# Substitutions in a nanobody modelled against an integrase DNA-binding domain

The target is an integrase DNA-binding domain-containing protein from Morganellaceae.

Target sequence: MAITDSWLRSTNGKPQEKMVTKSDRDGLSVRVTPKGKIIFQLRYRWNGKGDRIDIGTYPVTSLKDTRDSVTFYRGELEQHRNPKIVKRVRKEFALRAVTVETLIRE

Starting nanobody, numbered sequentially along the chain: QVQLQESGGGLVQPGGSLRLSCAASGSISYIISMGWYRQTPGNQRELVATITSRGITDYADSLKGRFTISRENAENTVYLQMNSLKPEDTAIYYCKYFYFDILGNTAPYWGQGTQVTVSS

Structure prediction before any mutation:
């Protein structure tokens, strides 16, 4: 069953007895913590093994934003790039850019 | 850090056209999508249109055919062409960028909004 905005709104912030996981298309899944925190994840396969990455937390990251991220990462998979590595590389680029900007200002 | 500047809003007669633009400045790692949302008093922001870095567009069903989103990759700028405007299109229009932050996570960033008023 697909994840909907209605379900996300009704679930957000509601206590659960245990962690709940709900799957959607294209490897998107949702974890709901016992306190009702909603976390989006992408599940995918790499070299025959399953793996996953966190995308964001509802409602700061909307369902629409999450699906755009899934589409981006699945495009990377088609180009034989691992989403986990892509995410790490983007973090490293961002950190290097901040470092250069700081040095220039000093 | 990142600043979004909307422009092109204003007052227009029914049937008229407006072109909104939104330019991003500051340090941006990689933009996944850009878009426009609108809001009327007492209501939640609603999708108008989005465009991904690869040019994939998404529109609110009711606005398809009247509104066109486009982007300028070199300048990190997104445009919304609004044609055949109706009084019900009156709203504050917000641009939104969705991009990788410095932690490697994806994060939304919103503009301050620009008023569009369609009235005779």
């Amino acid at each position: 069953m697909a994840i909907t905005d209605s379900w996300l709104r009704s679930t957000n912030g509601k206590p659960q007895e245990k962690m709940v996981t709900k799957s959607d298309r294209d490897g998107l899944s949702v974890r709901v913590t016992p306190k009702g925190k909603i976390i989006f994840q992408l599940r995918y396969r790499w070299n025959g093994k399953g793996d996953r990455i966190d995308i964001g937390t509802y409602p700061v990251t909307s369902l629409k934003d999450t699906r755009d991220s899934v589409t981006f990462y699945r495009g990377e998979l088609e180009q034989h790039r691992n989403p986990k590595i892509v995410k790490r590389v983007r973090k490293e680029f961002a950190l290097r850019a901040v470092t250069v900007e700081t040095l220039i200002r000093e | 850090q990142v600043q979004l500047q909307e422009s092109g809003g204003g007052l227009v007669q029914p049937g008229g056209s407006l072109r909104l633009s939104c330019a991003a400045s500051g340090s941006i790692s990689y933009i996944i999508s850009m878009g426009w949302y609108r809001q009327t008093p007492g209501n939640q922001r609603e999708l108008v249109a989005t465009i991904t870095s690869r040019g994939i567009t998404d529109y609110a069903d009711s606005l398809k055919g009247r509104f066109t989103i486009s982007r300028e990759n070199a300048e990190n700028t997104v445009y919304l062409q609004m044609n055949s405007l109706k009084p019900e299109d009156t709203a504050i229009y917000y641009c939104k960028y969705f991009y990788f932050d410095i932690l490697g996570n994806t994060a939304p960033y919103w503009g301050q909004g620009t008023q569009v008023t369609v009235s005779s």

Every structure and effect described here comes from a computed prediction of the interface, and none has been measured in the laboratory.

## Isoleucine 31 to methionine and isoleucine 102 to glycine

With isoleucine 31 to methionine in CDR1 and isoleucine 102 to glycine in CDR3, predicted binding is improved over the starting design. Neither residue at position 31 touches the target steadily. Ile102 packs against the target's Val98, whereas Gly102 only grazes its Ala94 and Leu95. Nearby, the binder's Tyr30 trades the target's Phe72 for Phe93. Glycine may let CDR3 settle differently, but neither substitution can be credited alone. This variant becomes the template, the design on which further substitutions are made.

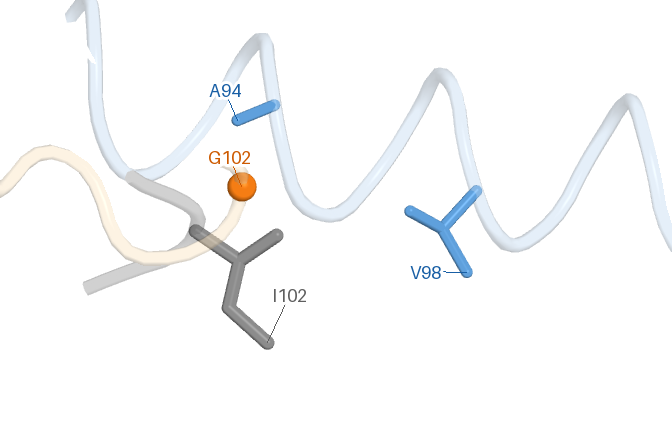
Isoleucine 102 to glycine near the target's Ala94 and Val98, with the old side chain gray, the new one orange and target residues blue. In every panel, a dashed line is a polar contact in that particular model; the description keeps to bonds found in a majority of the models.

## Threonine 52 to valine and aspartate 58 to leucine

Threonine 52 to valine and aspartate 58 to leucine, both in CDR2, are predicted to be highly damaging. No reliable binding arrangement emerges. In the template, Thr52 only brushes the target's Thr71, while Asp58 forms a salt bridge with its Lys64. Leucine cannot pair with that charge, which makes it the likelier culprit. Both substitutions are dropped.

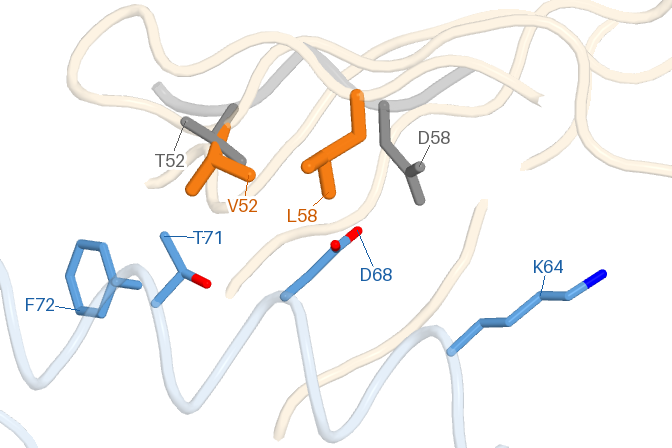
Threonine 52 to valine and aspartate 58 to leucine, with the target's Lys64, Asp68, Thr71 and Phe72.

## Isoleucine 32 to histidine

Changing isoleucine 32 to histidine in CDR1 sharply reduces predicted binding. Ile32 packs against Asp68 on a target helix, and with histidine the complex can no longer be modelled with confidence. A flat, polar ring probably fits this spot less well than a branched hydrocarbon, so isoleucine stays.

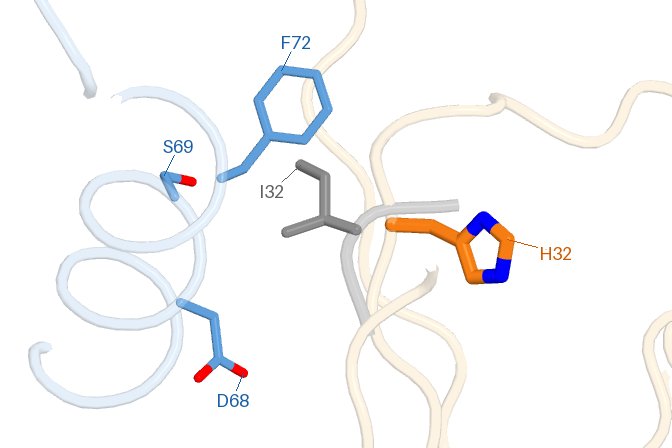
Isoleucine 32 to histidine, laid onto the template's pose beside the target's Asp68, Ser69 and Phe72.

## Methionine 31 to isoleucine and arginine 54 to tyrosine

For methionine 31 to isoleucine in CDR1 with arginine 54 to tyrosine in CDR2, predicted affinity is lower. Arg54 rests on the target's Gly75, close to the like charge of its Arg81. Tyr54 keeps the Gly75 contact, packs on Phe72 and hydrogen-bonds to Glu76, all of which looks favorable. Position 31 still has no steady partner, while the binder's Tyr30 and Phe98 lose the target's Phe93 and Asp68, respectively. These contacts do not clearly explain the decline, and the template stands.

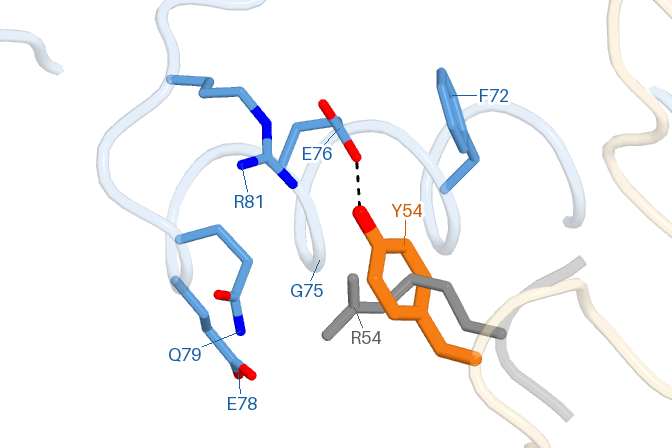
Arginine 54 to tyrosine among the target's Phe72, Gly75, Glu76 and Arg81.

## Serine 33 to glycine

Serine 33 to glycine, in CDR1, is predicted to weaken binding greatly. Ser33 packs against the target's Asp68 and hydrogen-bonds to it. Glycine has no hydroxyl to offer the carboxylate and also loosens the backbone, and either change could explain why the variant finds no dependable placement. Serine is retained.

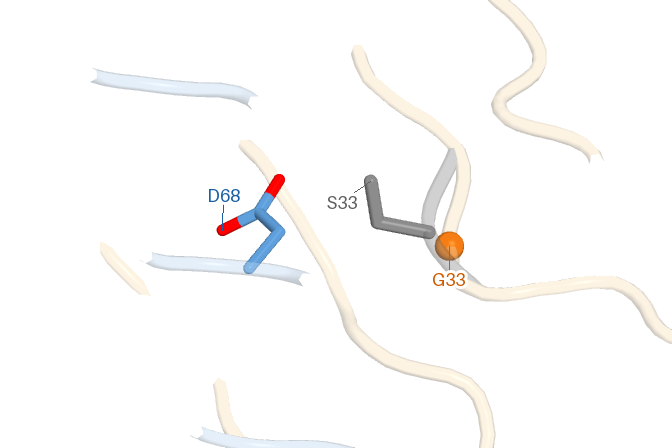
Serine 33 to glycine, laid onto the template's pose beside the target's Asp68.

## Phenylalanine 100 to tyrosine

The predicted effect of phenylalanine 100 to tyrosine in CDR3 is strongly negative. Phe100 lies against the target's Phe72 and Arg90, but with tyrosine the docking becomes uncertain. The only addition is a hydroxyl, which suggests that the site lacks either room or a polar partner at the ring's tip. The template keeps phenylalanine.

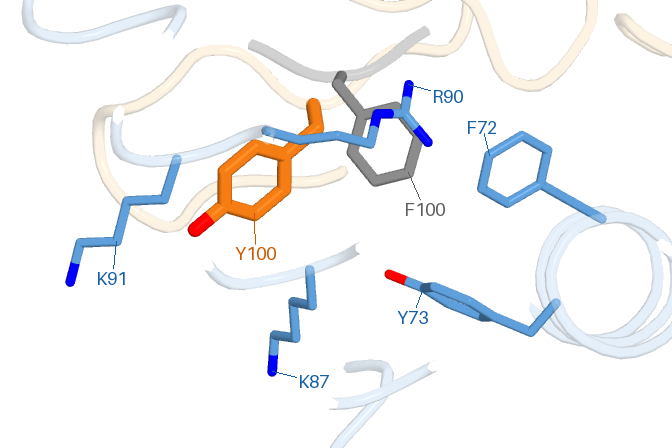
Phenylalanine 100 to tyrosine, with the target's Phe72, Tyr73, Lys87 and Arg90.

## Glycine 104 to aspartate

Glycine 104 to aspartate, in CDR3, is predicted to be tolerated. Gly104 makes only glancing contact with the target's Arg90 and Lys91. In a shifted pose, Asp104 forms a salt bridge with the target's Lys87 but also approaches its negatively charged Asp54. Attraction and repulsion may roughly cancel, and the substitution is not carried forward.

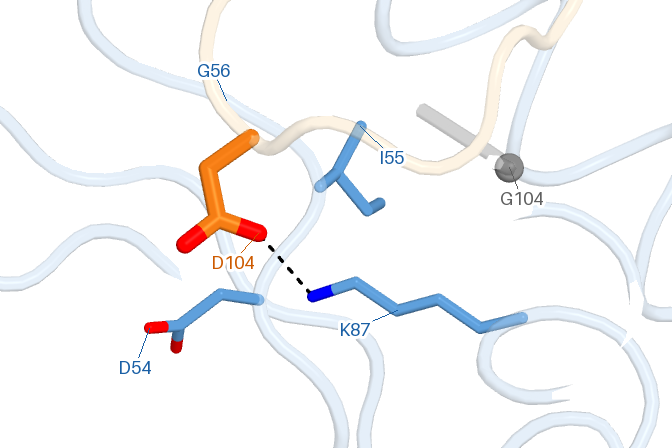
Glycine 104 to aspartate near the target's Asp54 and Lys87, with the template laid onto the new pose.

## Phenylalanine 100 to isoleucine

With phenylalanine 100 to isoleucine in CDR3, predicted binding is essentially unchanged. Ile100 preserves the packing on the target's Phe72 and Arg90, reaches Tyr73 and makes a backbone hydrogen bond to Arg90, while some contacts elsewhere are lost. Taken with the tyrosine variant, this suggests that the position needs a nonpolar side chain, though not necessarily a ring. The template remains as it is.

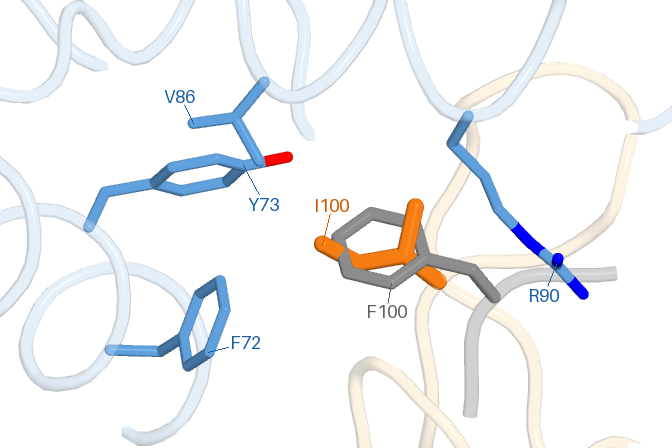
Phenylalanine 100 to isoleucine, with the target's Phe72, Tyr73, Val86 and Arg90.

## Threonine 50 to lysine and isoleucine 56 to valine

Combining threonine 50 to lysine with isoleucine 56 to valine in CDR2 gives much lower predicted affinity. Thr50 packs on and hydrogen-bonds to the target's Lys64, while Ile56 lightly touches its Thr71. Lysine would replace a hydrogen-bond acceptor with a long, positive side chain facing another lysine. That plausibly explains the lack of a convincing complex, although valine may contribute. Neither is kept.

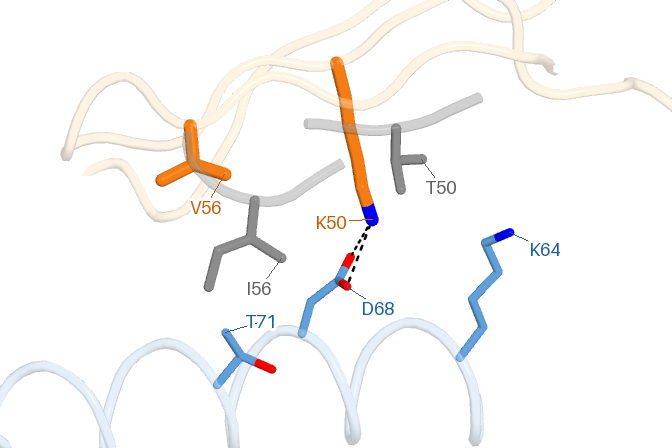
Threonine 50 to lysine and isoleucine 56 to valine, with the target's Lys64, Asp68 and Thr71.

## Serine 53 to arginine and lysine 96 to threonine

Serine 53 to arginine in CDR2 and lysine 96 to threonine in CDR3 are together predicted to be very damaging. The nanobody's position on the target becomes unclear. Ser53 skims the target's Phe72, where arginine might be crowded, and Lys96 makes a salt bridge with its Asp65 that short, neutral threonine cannot reproduce. Either substitution could be responsible, and both are set aside.

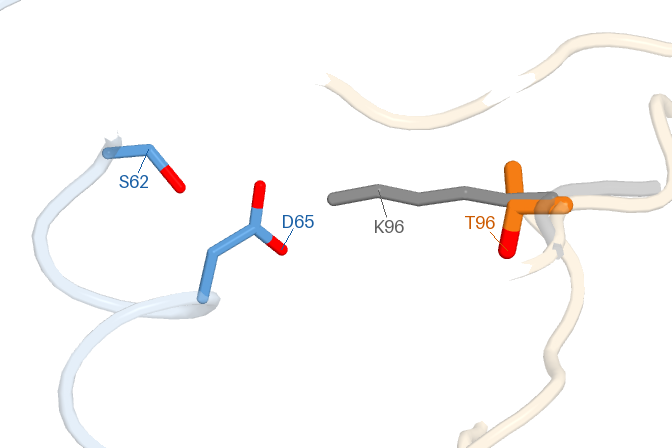
Lysine 96 to threonine, laid onto the template's pose near the target's Ser62 and Asp65.

## Tyrosine 30 to arginine and arginine 54 to tyrosine

Tyrosine 30 to arginine in CDR1, paired with arginine 54 to tyrosine in CDR2, is predicted to strengthen binding. Tyr30 packs on the target's Phe93. Arg30 instead packs on Phe72 and Arg90 and forms a salt bridge with Glu76, despite the like charges of Arg81 and Arg90 nearby. Tyr54 again removes a positive charge near the target's Arg81, adds packing on Phe72 and hydrogen-bonds to Glu76.

Tyr54 made the same contacts in the less favorable variant with Ile31, so the residues at positions 30 and 31 appear to matter, and tyrosine's own share is unknown. The pair enters the template.

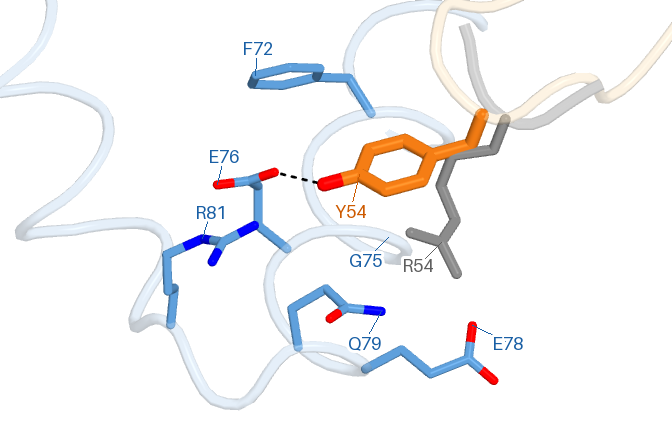
Arginine 54 to tyrosine, with the target's Phe72, Gly75, Glu76, Gln79 and Arg81.

## Phenylalanine 98 to leucine

The predicted effect of phenylalanine 98 to leucine in CDR3 is positive. Phe98 packs on the target's Asp65 and Asp68, and Leu98 on Asp65 alone. Meanwhile the binder's Ile32 moves from the target's Asp68 to Ser69, and its Asn105 gains packing on Ile55 and Gly56 in a target strand. The smaller side chain may let the surrounding loops seat more closely. This variant becomes the template.

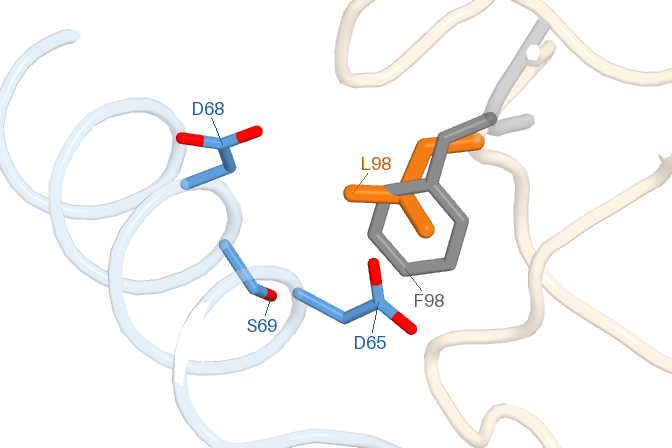
Phenylalanine 98 to leucine beside the target's Asp65, Asp68 and Ser69.

## Glycine 104 to tyrosine

With glycine 104 to tyrosine in CDR3, predicted binding is greatly reduced. Gly104 now lies at the fringe of the target's Lys87 and Lys91, and Tyr104 merely grazes its Ile55 and Gly56. The binder's Thr106 loses packing on the target's Ser69 but gains a hydrogen bond to the backbone of Ile55. These small changes hardly explain so large a drop. Since aspartate was tolerated in an earlier template, the ring's bulk may be the difficulty. Glycine stays.

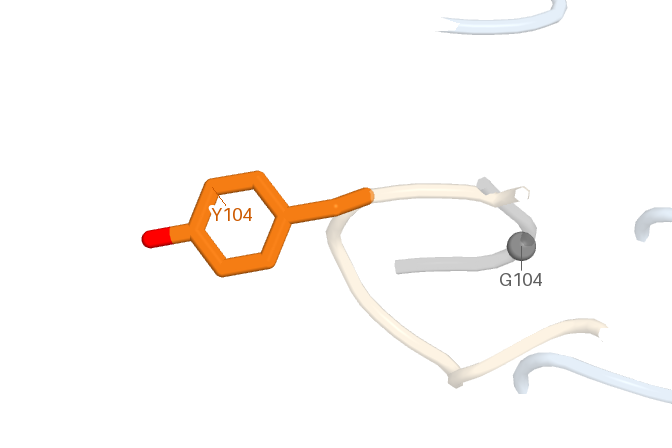
Glycine 104 to tyrosine, with the template laid onto the new pose and no target residue close enough to be drawn.

## Lysine 96 to glutamine

Lysine 96 to glutamine, in CDR3, leaves predicted affinity far lower. The salt bridge to the target's Asp65 can no longer form, and no trustworthy complex is obtained. Glutamine is fairly long and polar but uncharged, so this single substitution, consistent with the earlier threonine variant, points to the positive charge as the important feature. Lysine is retained.

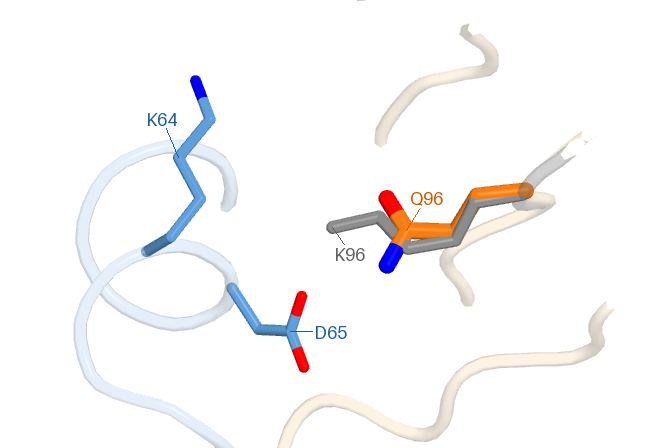
Lysine 96 to glutamine, laid onto the template's pose near the target's Lys64 and Asp65.

## Isoleucine 56 to phenylalanine and leucine 98 to proline

Isoleucine 56 to phenylalanine in CDR2 with leucine 98 to proline in CDR3 is predicted to weaken binding severely. In the template, Ile56 packs on the target's Thr71 and Leu98 on its Asp65, whereas the variant has no well-defined position. Phenylalanine may be too bulky, or proline may distort the base of CDR3 close to Lys96. Neither is adopted.

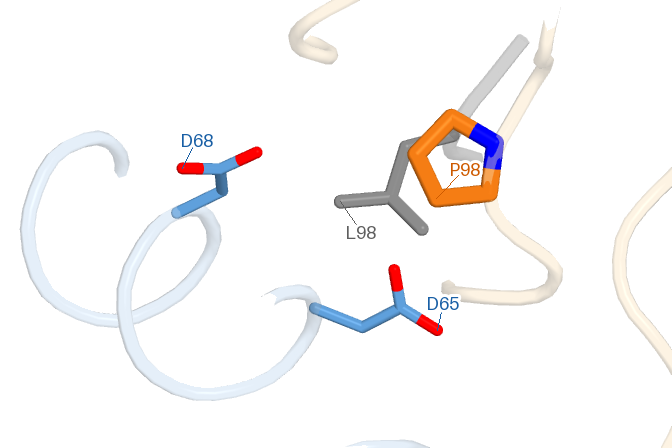
Leucine 98 to proline, laid onto the template's pose beside the target's Asp65 and Asp68.

## Methionine 31 to lysine and asparagine 105 to valine

For methionine 31 to lysine in CDR1 and asparagine 105 to valine in CDR3, the predicted effect is strongly negative. Met31 has only faint contact with the target's Phe72, and Lys31 makes a backbone hydrogen bond to its Arg90. Asn105 packs on the target's Ile55 and Gly56, but Val105 scarcely reaches Ile55, and neighboring Thr106 loses its backbone pairing with that residue. CDR3 seems to loosen from the strand, though the added positive charge near Arg90 may also count. The template is kept.

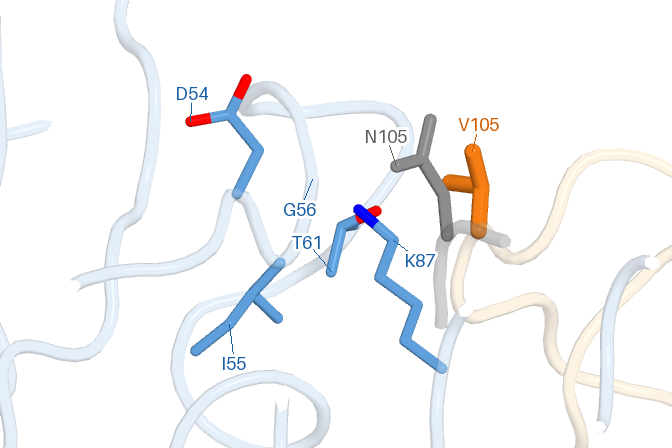
Asparagine 105 to valine, with the target's Asp54, Ile55, Gly56, Thr61 and Lys87.

## The final design and what the target favors

The best design carries Arg30, Met31, Tyr54, Leu98 and Gly102. Its interface is modelled with confidence, and its predicted binding is greatly improved over the start.

Final nanobody: QVQLQESGGGLVQPGGSLRLSCAASGSISRMISMGWYRQTPGNQRELVATITSYGITDYADSLKGRFTISRENAENTVYLQMNSLKPEDTAIYYCKYLYFDGLGNTAPYWGQGTQVTVSS

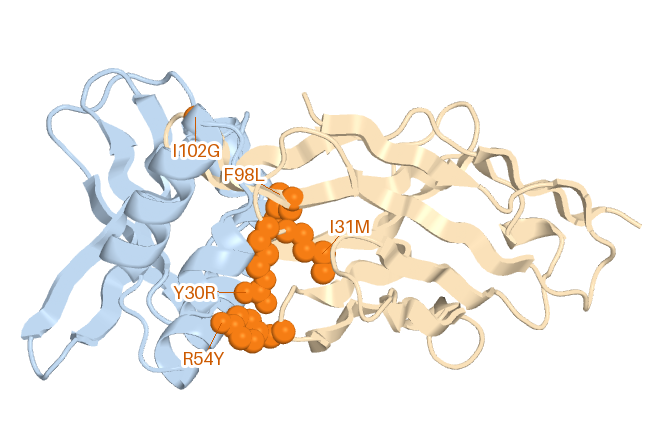
The final complex, with the target pale blue, the binder pale orange and side chains that differ from the start as orange spheres.

The predictions favor polar partners matched to the target's helical run of Lys64, Asp65 and Asp68. The binder's Lys96 supplies a positive charge for Asp65, and Ser33 a hydroxyl for Asp68. Its Asp58 and Thr50 offer a carboxylate and a hydroxyl to Lys64, although these were changed only in paired substitutions.

Around the target's Phe72, the models favor nonpolar packing from isoleucine at binder position 32 and phenylalanine or isoleucine at 100. Leucine is preferred to phenylalanine at 98. Tyr54, which in the final model hydrogen-bonds to the target's Glu76 and Arg81, is favored in company with Arg30 and Met31. The binder's Asn105 and Thr106 hold CDR3 against the target strand at Ile55.

The predictions argue against neutralizing binder position 96, removing the side chain at 33, or placing histidine at 32 or tyrosine at 100 or 104. With less certainty, they also discourage a positive charge facing the target's Lys64, proline at the base of CDR3 and changes that pull this loop from the strand.